The target is an acyl carrier protein from Bacillota, a small protein that carries growing acyl chains. Its binding site is mostly helical, with exposed hydrophobic side chains bordered by acidic ones. The binder is an antibody Fv.

Target: MLEKFADIISQQLHVAPGTVITEETNFKQDLRADSFELMELVMALEDEFGLKIEDDEFENFETVGDVLEYIRSQGIDE

Starting design: VH: EVQLVQSGAEVKKPGESLKISCKASGYISISDFIGWVRQMPGKGLEWMGIILPNFGDTRYSPSFQGQVTISADKSISTAYLQWSSLKASDTAMYYCARGKLKEGPMAYWGQGTLVTVSS VL: DIQMTQSPSSLSASVGDRVTITCQASQDISSYLNWYQQKPGKAPKLLIYDASSLHTGVPSRFSGSGSGTDFTLTISSLQPEDIATYYCQQVYNRTLLTFGQGTKVEIK

Backbone model:
Amino acid sequence: MLEKFADIISQQLHVAPGTVITEETNFKQDLRADSFELMELVMALEDEFGLKIEDDEFENFETVGDVLEYIRSQGIDE
Amino acid sequence: EVQLVQSGAEVKKPGESLKISCKASGYISISDFIGWVRQMPGKGLEWMGIILPNFGDTRYSPSFQGQVTISADKSISTAYLQWSSLKASDTAMYYCARGKLKEGPMAYWGQGTLVTVSS
Amino acid sequence: DIQMTQSPSSLSASVGDRVTITCQASQDISSYLNWYQQKPGKAPKLLIYDASSLHTGVPSRFSGSGSGTDFTLTISSLQPEDIATYYCQQVYNRTLLTFGQGTKVEIK
Repeated sequence: MLEKFADIISQQLHVAPGTVITEETNFKQDLRADSFELMELVMALEDEFGLKIEDDEFENFETVGDVLEYIRSQGIDE
Repeated sequence: EVQLVQSGAEVKKPGESLKISCKASGYISISDFIGWVRQMPGKGLEWMGIILPNFGDTRYSPSFQGQVTISADKSISTAYLQWSSLKASDTAMYYCARGKLKEGPMAYWGQGTLVTVSS
Repeated sequence: DIQMTQSPSSLSASVGDRVTITCQASQDISSYLNWYQQKPGKAPKLLIYDASSLHTGVPSRFSGSGSGTDFTLTISSLQPEDIATYYCQQVYNRTLLTFGQGTKVEIK
């Protein structure tokens, strides 16, 4: 799941080649995403996994691990 | 019901600063944006820029980048449009409108703020 | 930038006429196209969203169609209260919501 997720993140956020993405990676501090870019990522993930991510879950997304934990909580384990 | 109430009309001179407001009724969610639209006398609608009030992040139309400042105070559900030094060519009607990034028709518009800049 | 071009720039029609306004995008925007009505001295009002969906309270004489680059707003039977300027708006680019230049509709 992390590898597939890292690919989506790299594509959506235009992450520089060679950037290491881990569960501790922070979207704003490490990947320099602003809130518009993070919202676009969330919508891409909703489309990919058939999810609907509510505003209060989105507000809690600071790291890649936060999003993975949410996806796992929805019963998605790929 | 969502309503947007804008501050009143302004008559200013070139070089003066101005900050106009757009207050949204009700709760503003994280995905809600406030956009600003200019309409010069007798002209069409021009997109100026957008803010996510809960985050403060903005995006500007290239034509308006560096010309105005869009800001928000989420504690009072208010967005602002601001000039540091007005020009006569800033004379226009300014509308705010509310939408959602994920599904956003701009269904909710303020009543407009007429700004007149003249000697 | 996505450019939005409306045609015609203005038109005059009689009460009861079918009126057609077109909007062309400079690139494929799928169905991410809204239509607005602005009566003189008033704020714009949403008529159509997602190219063809009628906003709540909009009379059924208004309809929208199209996808990709070519879109149409139709008023099946023009009424006196339909005197307004009509704008299309692309919402494909979610942070640069470009309007067309407008189409002024008058009664002759």

H: and L: mark the antibody's heavy and light chains, each numbered sequentially; unprefixed residues belong to the target. All structures are predictions, and each effect rests on a computed score, not a measurement. Every candidate is made from, and compared with, the parent sequence, the best design so far.

Problem. H:Ser31 in CDR-H1 grazes Met39 and Asp55, while H:Arg59 in CDR-H2 forms a salt bridge with Asp34 and rests on Phe36. What do H:S31Y and H:R59L do together?

Solution. The candidate is inferior by the score and has no reliable pose. Leucine cannot make the salt bridge and tyrosine may crowd the interface, but their effects cannot be separated.

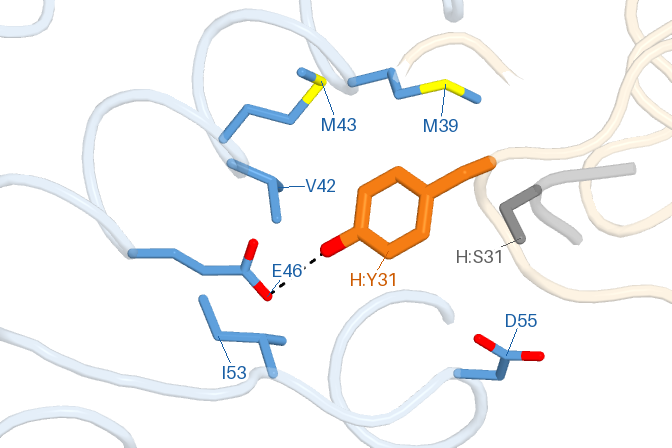
H:S31Y near Met39 and Asp55, with the old side chain gray, the new one orange and target residues blue. Here and below, any dashes link polar atoms that lie close in one sampled model; the text goes by what most predictions agree on, which may be fewer bonds.

Problem. H:Leu52 in CDR-H2 touches Ser35 and Phe36, and H:Leu101 in CDR-H3 touches Phe36 and Met39. How do H:L52F and H:L101F fare?

Solution. The score is about level, so the parent stays. H:Phe52 adds Met39, while H:Phe101 meets Met39, Val42 and Met43 and hydrogen-bonds to Asp55 through its backbone. H:Lys102 loses Met39 and Ile53, so gains and losses may cancel.

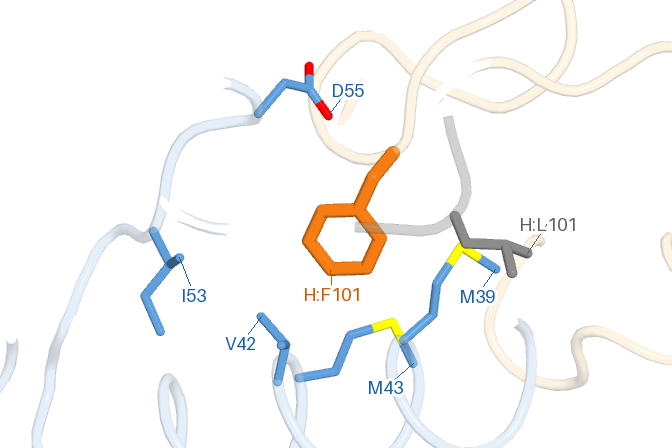
H:L101F near Met39, Val42 and Met43, with the old binder laid onto the new pose.

Problem. H:Ser29 in CDR-H1 hydrogen-bonds to Asp55. What follows from H:S29E?

Solution. The score hardly moves, and the parent stays. The hydrogen bond gives way to two neighboring negative charges, which suggests a forgiving position.

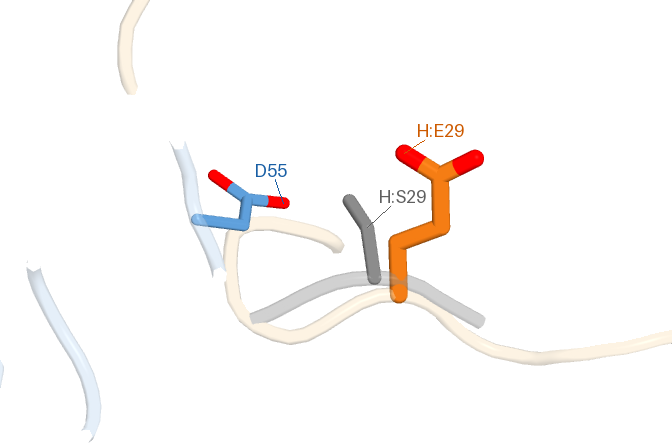
H:S29E beside Asp55.

Problem. H:Asp57 in CDR-H2 lies near the like-charged Asp34, hydrogen-bonds to the side chain and backbone of Ser35, and touches Phe36. L:Thr95 in CDR-L3 also touches Phe36. What about H:D57G with L:T95R?

Solution. By the score this pair is inferior, and its placement is uncertain. Glycine has no side chain to hold Ser35, and arginine may suit Phe36 poorly; either could be responsible.

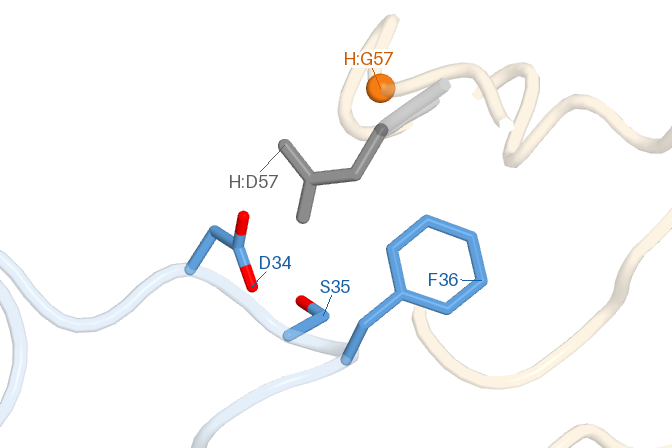
H:D57G beside Asp34, Ser35 and Phe36.

Problem. H:D57W alone replaces that Ser35-bonded aspartate with a large ring. How does it compare?

Solution. It scores as inferior, without a dependable pose. A compact hydrogen-bond acceptor probably matters more here than relief from the charge of Asp34.

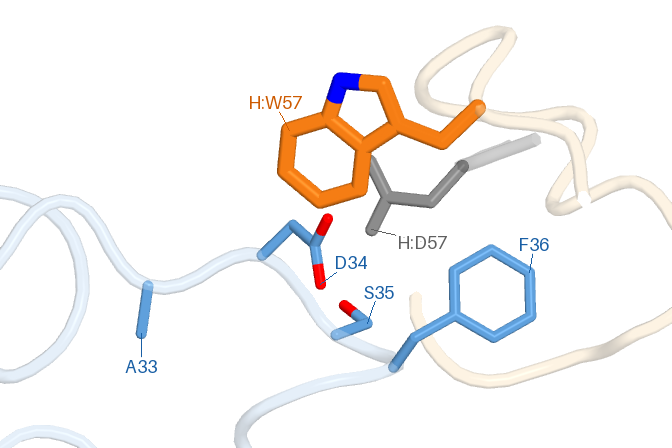
H:D57W beside Asp34, Ser35 and Phe36.

Problem. H:S29N alters the serine bonded to Asp55, and H:R59W the arginine touching Asp34 and Phe36. What results?

Solution. The result is inferior by the score, with no settled pose. Asparagine can still donate a hydrogen bond, whereas tryptophan cannot form a salt bridge, making it the likelier cause.

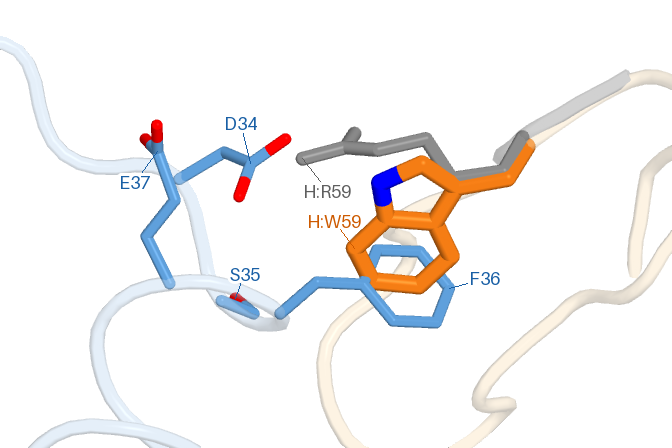
H:R59W near Asp34 and Phe36, with the variant laid onto the earlier design's pose.

Problem. What does H:R59W do to the Asp34 and Phe36 contact when H:Ser29 is left alone?

Solution. This candidate is also inferior, and its pose unresolved. The substitution alone is enough to do harm. With the earlier leucine variant, this suggests that hydrophobic bulk cannot replace the charge pair.

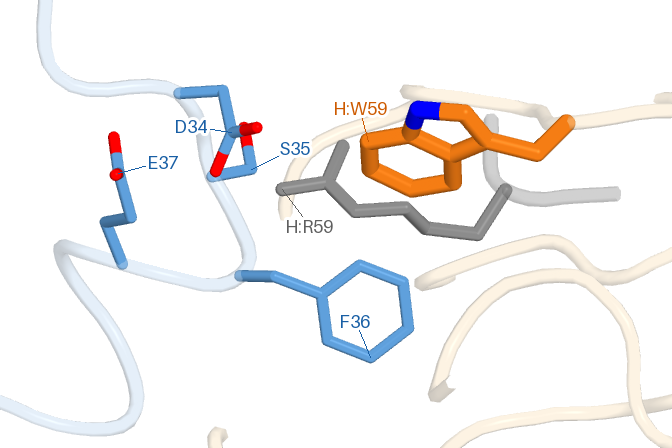
H:R59W near Asp34, Phe36 and Glu37.

Problem. H:S31Q lengthens the residue skimming Met39 and Asp55, and H:D57R reverses the charge bonded to Ser35. How does the pair score?

Solution. It is far inferior, and no trustworthy pose emerges. Arginine might seem to suit Asp34, but it cannot accept hydrogen bonds from Ser35 as aspartate does. The glutamine's share is unknown.

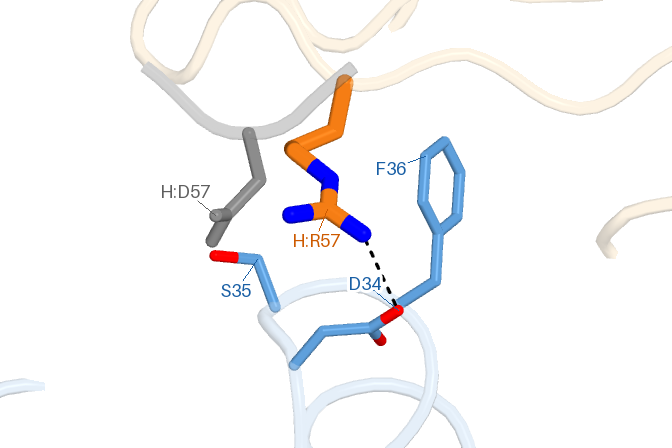
H:D57R beside Asp34, Ser35 and Phe36.

Problem. H:Asn54 in CDR-H2 has no steady target contact. What does H:N54Y do?

Solution. The candidate is superior by the score and becomes the parent sequence. H:Tyr54 lies against Glu59 and hydrogen-bonds to it. Its long ring and hydroxyl apparently reach an edge that asparagine misses.

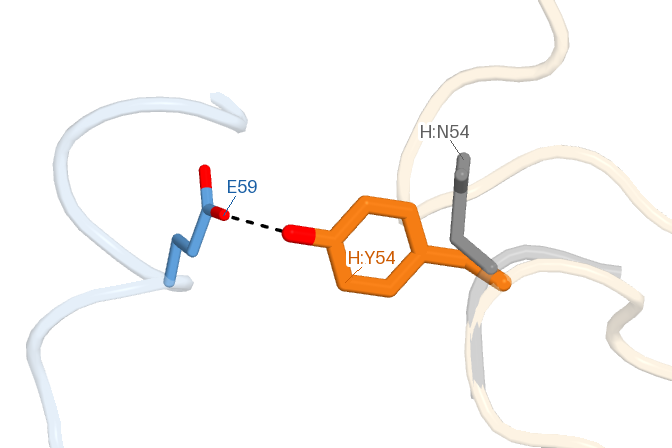
H:N54Y beside Glu59.

Problem. H:Tyr54 now touches and bonds to Glu59. What happens with H:Y54L?

Solution. The score marks leucine as inferior. It makes no lasting contact, and H:Asp57 sits closer to Asp34. Hydrophobicity without tyrosine's reach and polar tip seems insufficient.

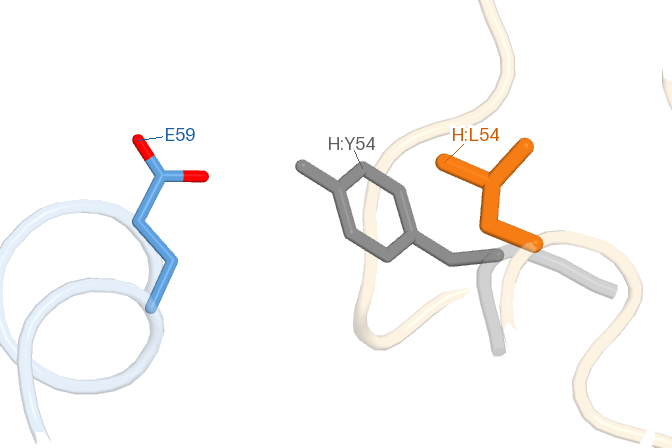
H:Y54L beside Glu59.

Problem. H:Phe55 in CDR-H2 covers Ser35 and Phe58, and L:Thr95 touches Phe36. What comes of H:F55L with L:T95F?

Solution. An inferior candidate results. L:Phe95 adds Glu40, but H:Leu55 no longer reaches Phe58, and H:Lys102 leaves Met39. The lost aromatic contact is a plausible cause, though it is not isolated.

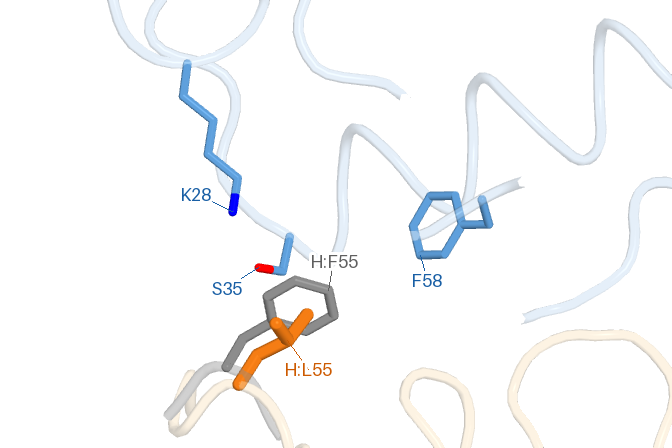
H:F55L near Ser35 and Phe58.

Problem. H:Ile30 in CDR-H1 lies against Asp55, Phe58 and Glu59, while H:Ala107 in CDR-H3 has no steady contact. How do H:I30T and H:A107P compare with the parent?

Solution. Together they are superior by the score, and both carry forward. H:Thr30 only brushes Glu59, but H:Ser29 and H:Ser31 now hydrogen-bond to it. The bonds from H:Tyr54 to Glu59 and H:Ser29 to Asp55 lapse. H:Pro107 stays off the target and might stiffen its loop; neither substitution can take sole credit.

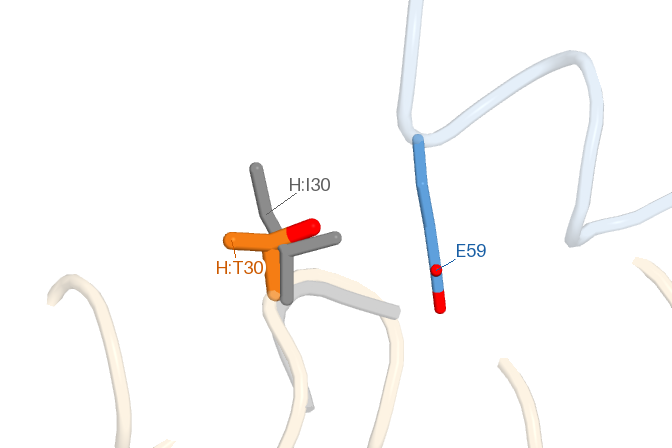
H:I30T beside Glu59, with the old binder laid onto the new pose.

Problem. H:Thr30 skims Glu59, and L:Arg94 in CDR-L3 currently touches Met39. What do H:T30I and L:R94K change?

Solution. The score is essentially tied, so the parent stays. Isoleucine recovers its former contacts, H:Tyr54 replaces the serines in bonding to Glu59, and L:Lys94 only grazes Glu40 and Met43. The two arrangements may be comparable, although the lysine could mask a difference.

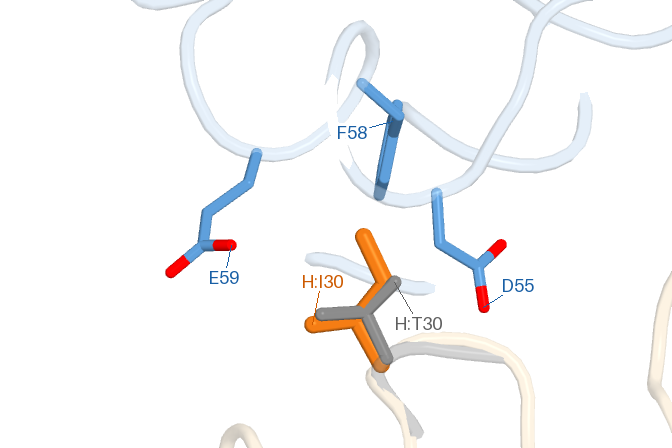
H:T30I near Asp55, Phe58 and Glu59, with the old binder laid onto the new pose.

Problem. H:Leu101 now touches Phe36, Met39 and Phe58, and its backbone bonds to Asp55. What does H:L101F do alone?

Solution. The score rates it superior, making it the new parent sequence. The ring spans Phe36, Met39, Glu40 and Met43, while H:Thr30 settles against Phe58 and Glu59. A broad aromatic face probably suits the flexible methionines. Its earlier neutral showing came with H:L52F and a different parent, so context appears to matter.

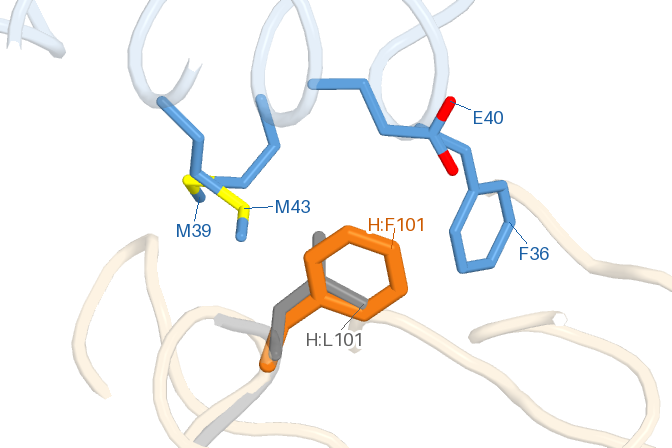
H:L101F among Phe36, Met39, Glu40 and Met43, with the old binder laid onto the new pose.

Problem. H:Leu52 rests on Ser35 and Phe36. What is the effect of H:L52Y?

Solution. By the score it is far inferior. Tyrosine adds Phe58, but H:Thr30 loses that contact and H:Asp57 nears Asp34. These shifts hardly explain so large a drop. Since phenylalanine was tolerated in an earlier pair, a poorly accommodated hydroxyl is one possibility.

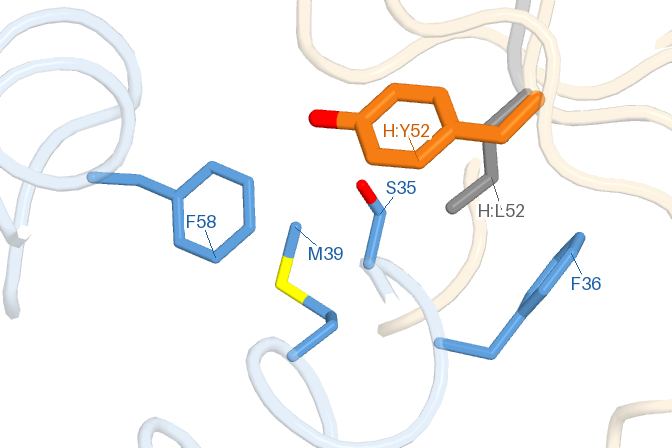
H:L52Y near Ser35, Phe36 and Phe58.

Problem. H:Tyr54 touches and again bonds to Glu59, and L:Arg94 now rests on Met43. How do H:Y54R and L:R94M fare?

Solution. The pair proves far inferior by the score. H:Arg54 forms a salt bridge with Glu59, while L:Met94 makes no steady contact. An exposed charge pair may not repay the lost packing at both positions.

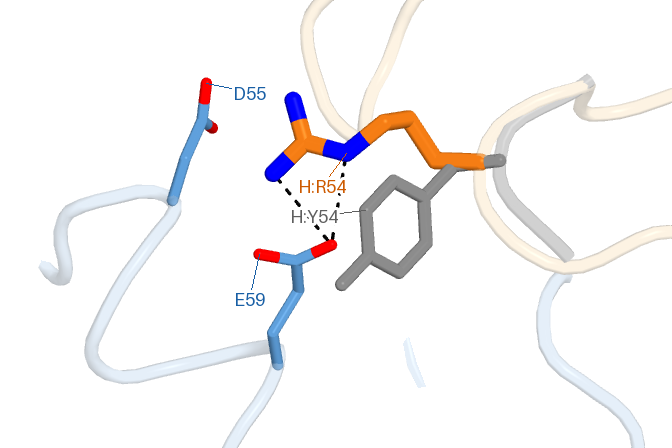
H:Y54R near Asp55 and Glu59.

Problem. H:Asp57 holds Ser35. H:Lys102 in CDR-H3 crosses Met39 and Met43, forms a salt bridge with Glu46 and bonds to the Ile53 backbone. What follows from H:D57K with H:K102T?

Solution. The candidate scores as far inferior. H:Lys57 touches Asp34 and Phe36 without bonding to Ser35, and H:Thr102 keeps only the methionine contacts. Losing both sets of polar anchors probably outweighs a new salt bridge from H:Lys100 to Asp55.

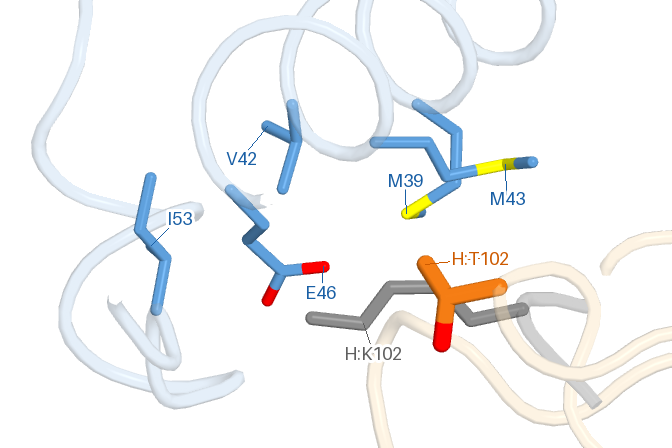
H:K102T near Met39, Met43, Glu46 and Ile53.

The best design carries H:I30T, H:N54Y, H:L101F and H:A107P. It is far superior to the start by the score, and its predicted interface is moderately confident.

Final design: VH: EVQLVQSGAEVKKPGESLKISCKASGYISTSDFIGWVRQMPGKGLEWMGIILPYFGDTRYSPSFQGQVTISADKSISTAYLQWSSLKASDTAMYYCARGKFKEGPMPYWGQGTLVTVSS VL: DIQMTQSPSSLSASVGDRVTITCQASQDISSYLNWYQQKPGKAPKLLIYDASSLHTGVPSRFSGSGSGTDFTLTISSLQPEDIATYYCQQVYNRTLLTFGQGTKVEIK

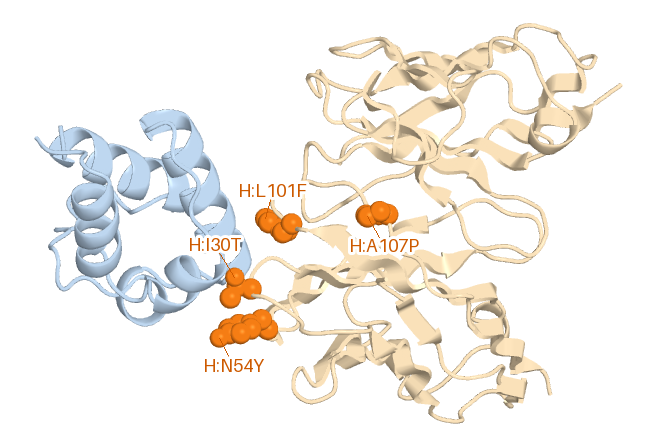
The final complex, with the target pale blue, the binder pale orange and side chains that differ from the start as orange spheres.

The predictions favor nonpolar cover for the target's hydrophobic patch: H:Phe101 over Phe36, Met39 and Met43, H:Leu52 and H:Ile50 on Phe36, and H:Phe55 on Phe58. L:Arg94 and L:Thr95 add contacts with Met43 and Phe36.

Around the patch, they favor precisely placed polar groups: aspartate at H:57 for Ser35, arginine at H:59 for Asp34, and tyrosine at H:54 for Glu59. Lysine at H:102 reaches Glu46 and Ile53, though it was changed only in a pair. Small hydroxyl side chains at H:29 to H:31 bond to Asp55, with some latitude at H:29 and H:30. Proline at H:107 has support only alongside H:I30T.

The predictions argue against tyrosine at H:52, leucine at H:54, and replacing H:Asp57 or H:Arg59. They also discourage adding positive charge merely because the target is acidic: every candidate that introduced a new positive charge was inferior, although each carried a second substitution.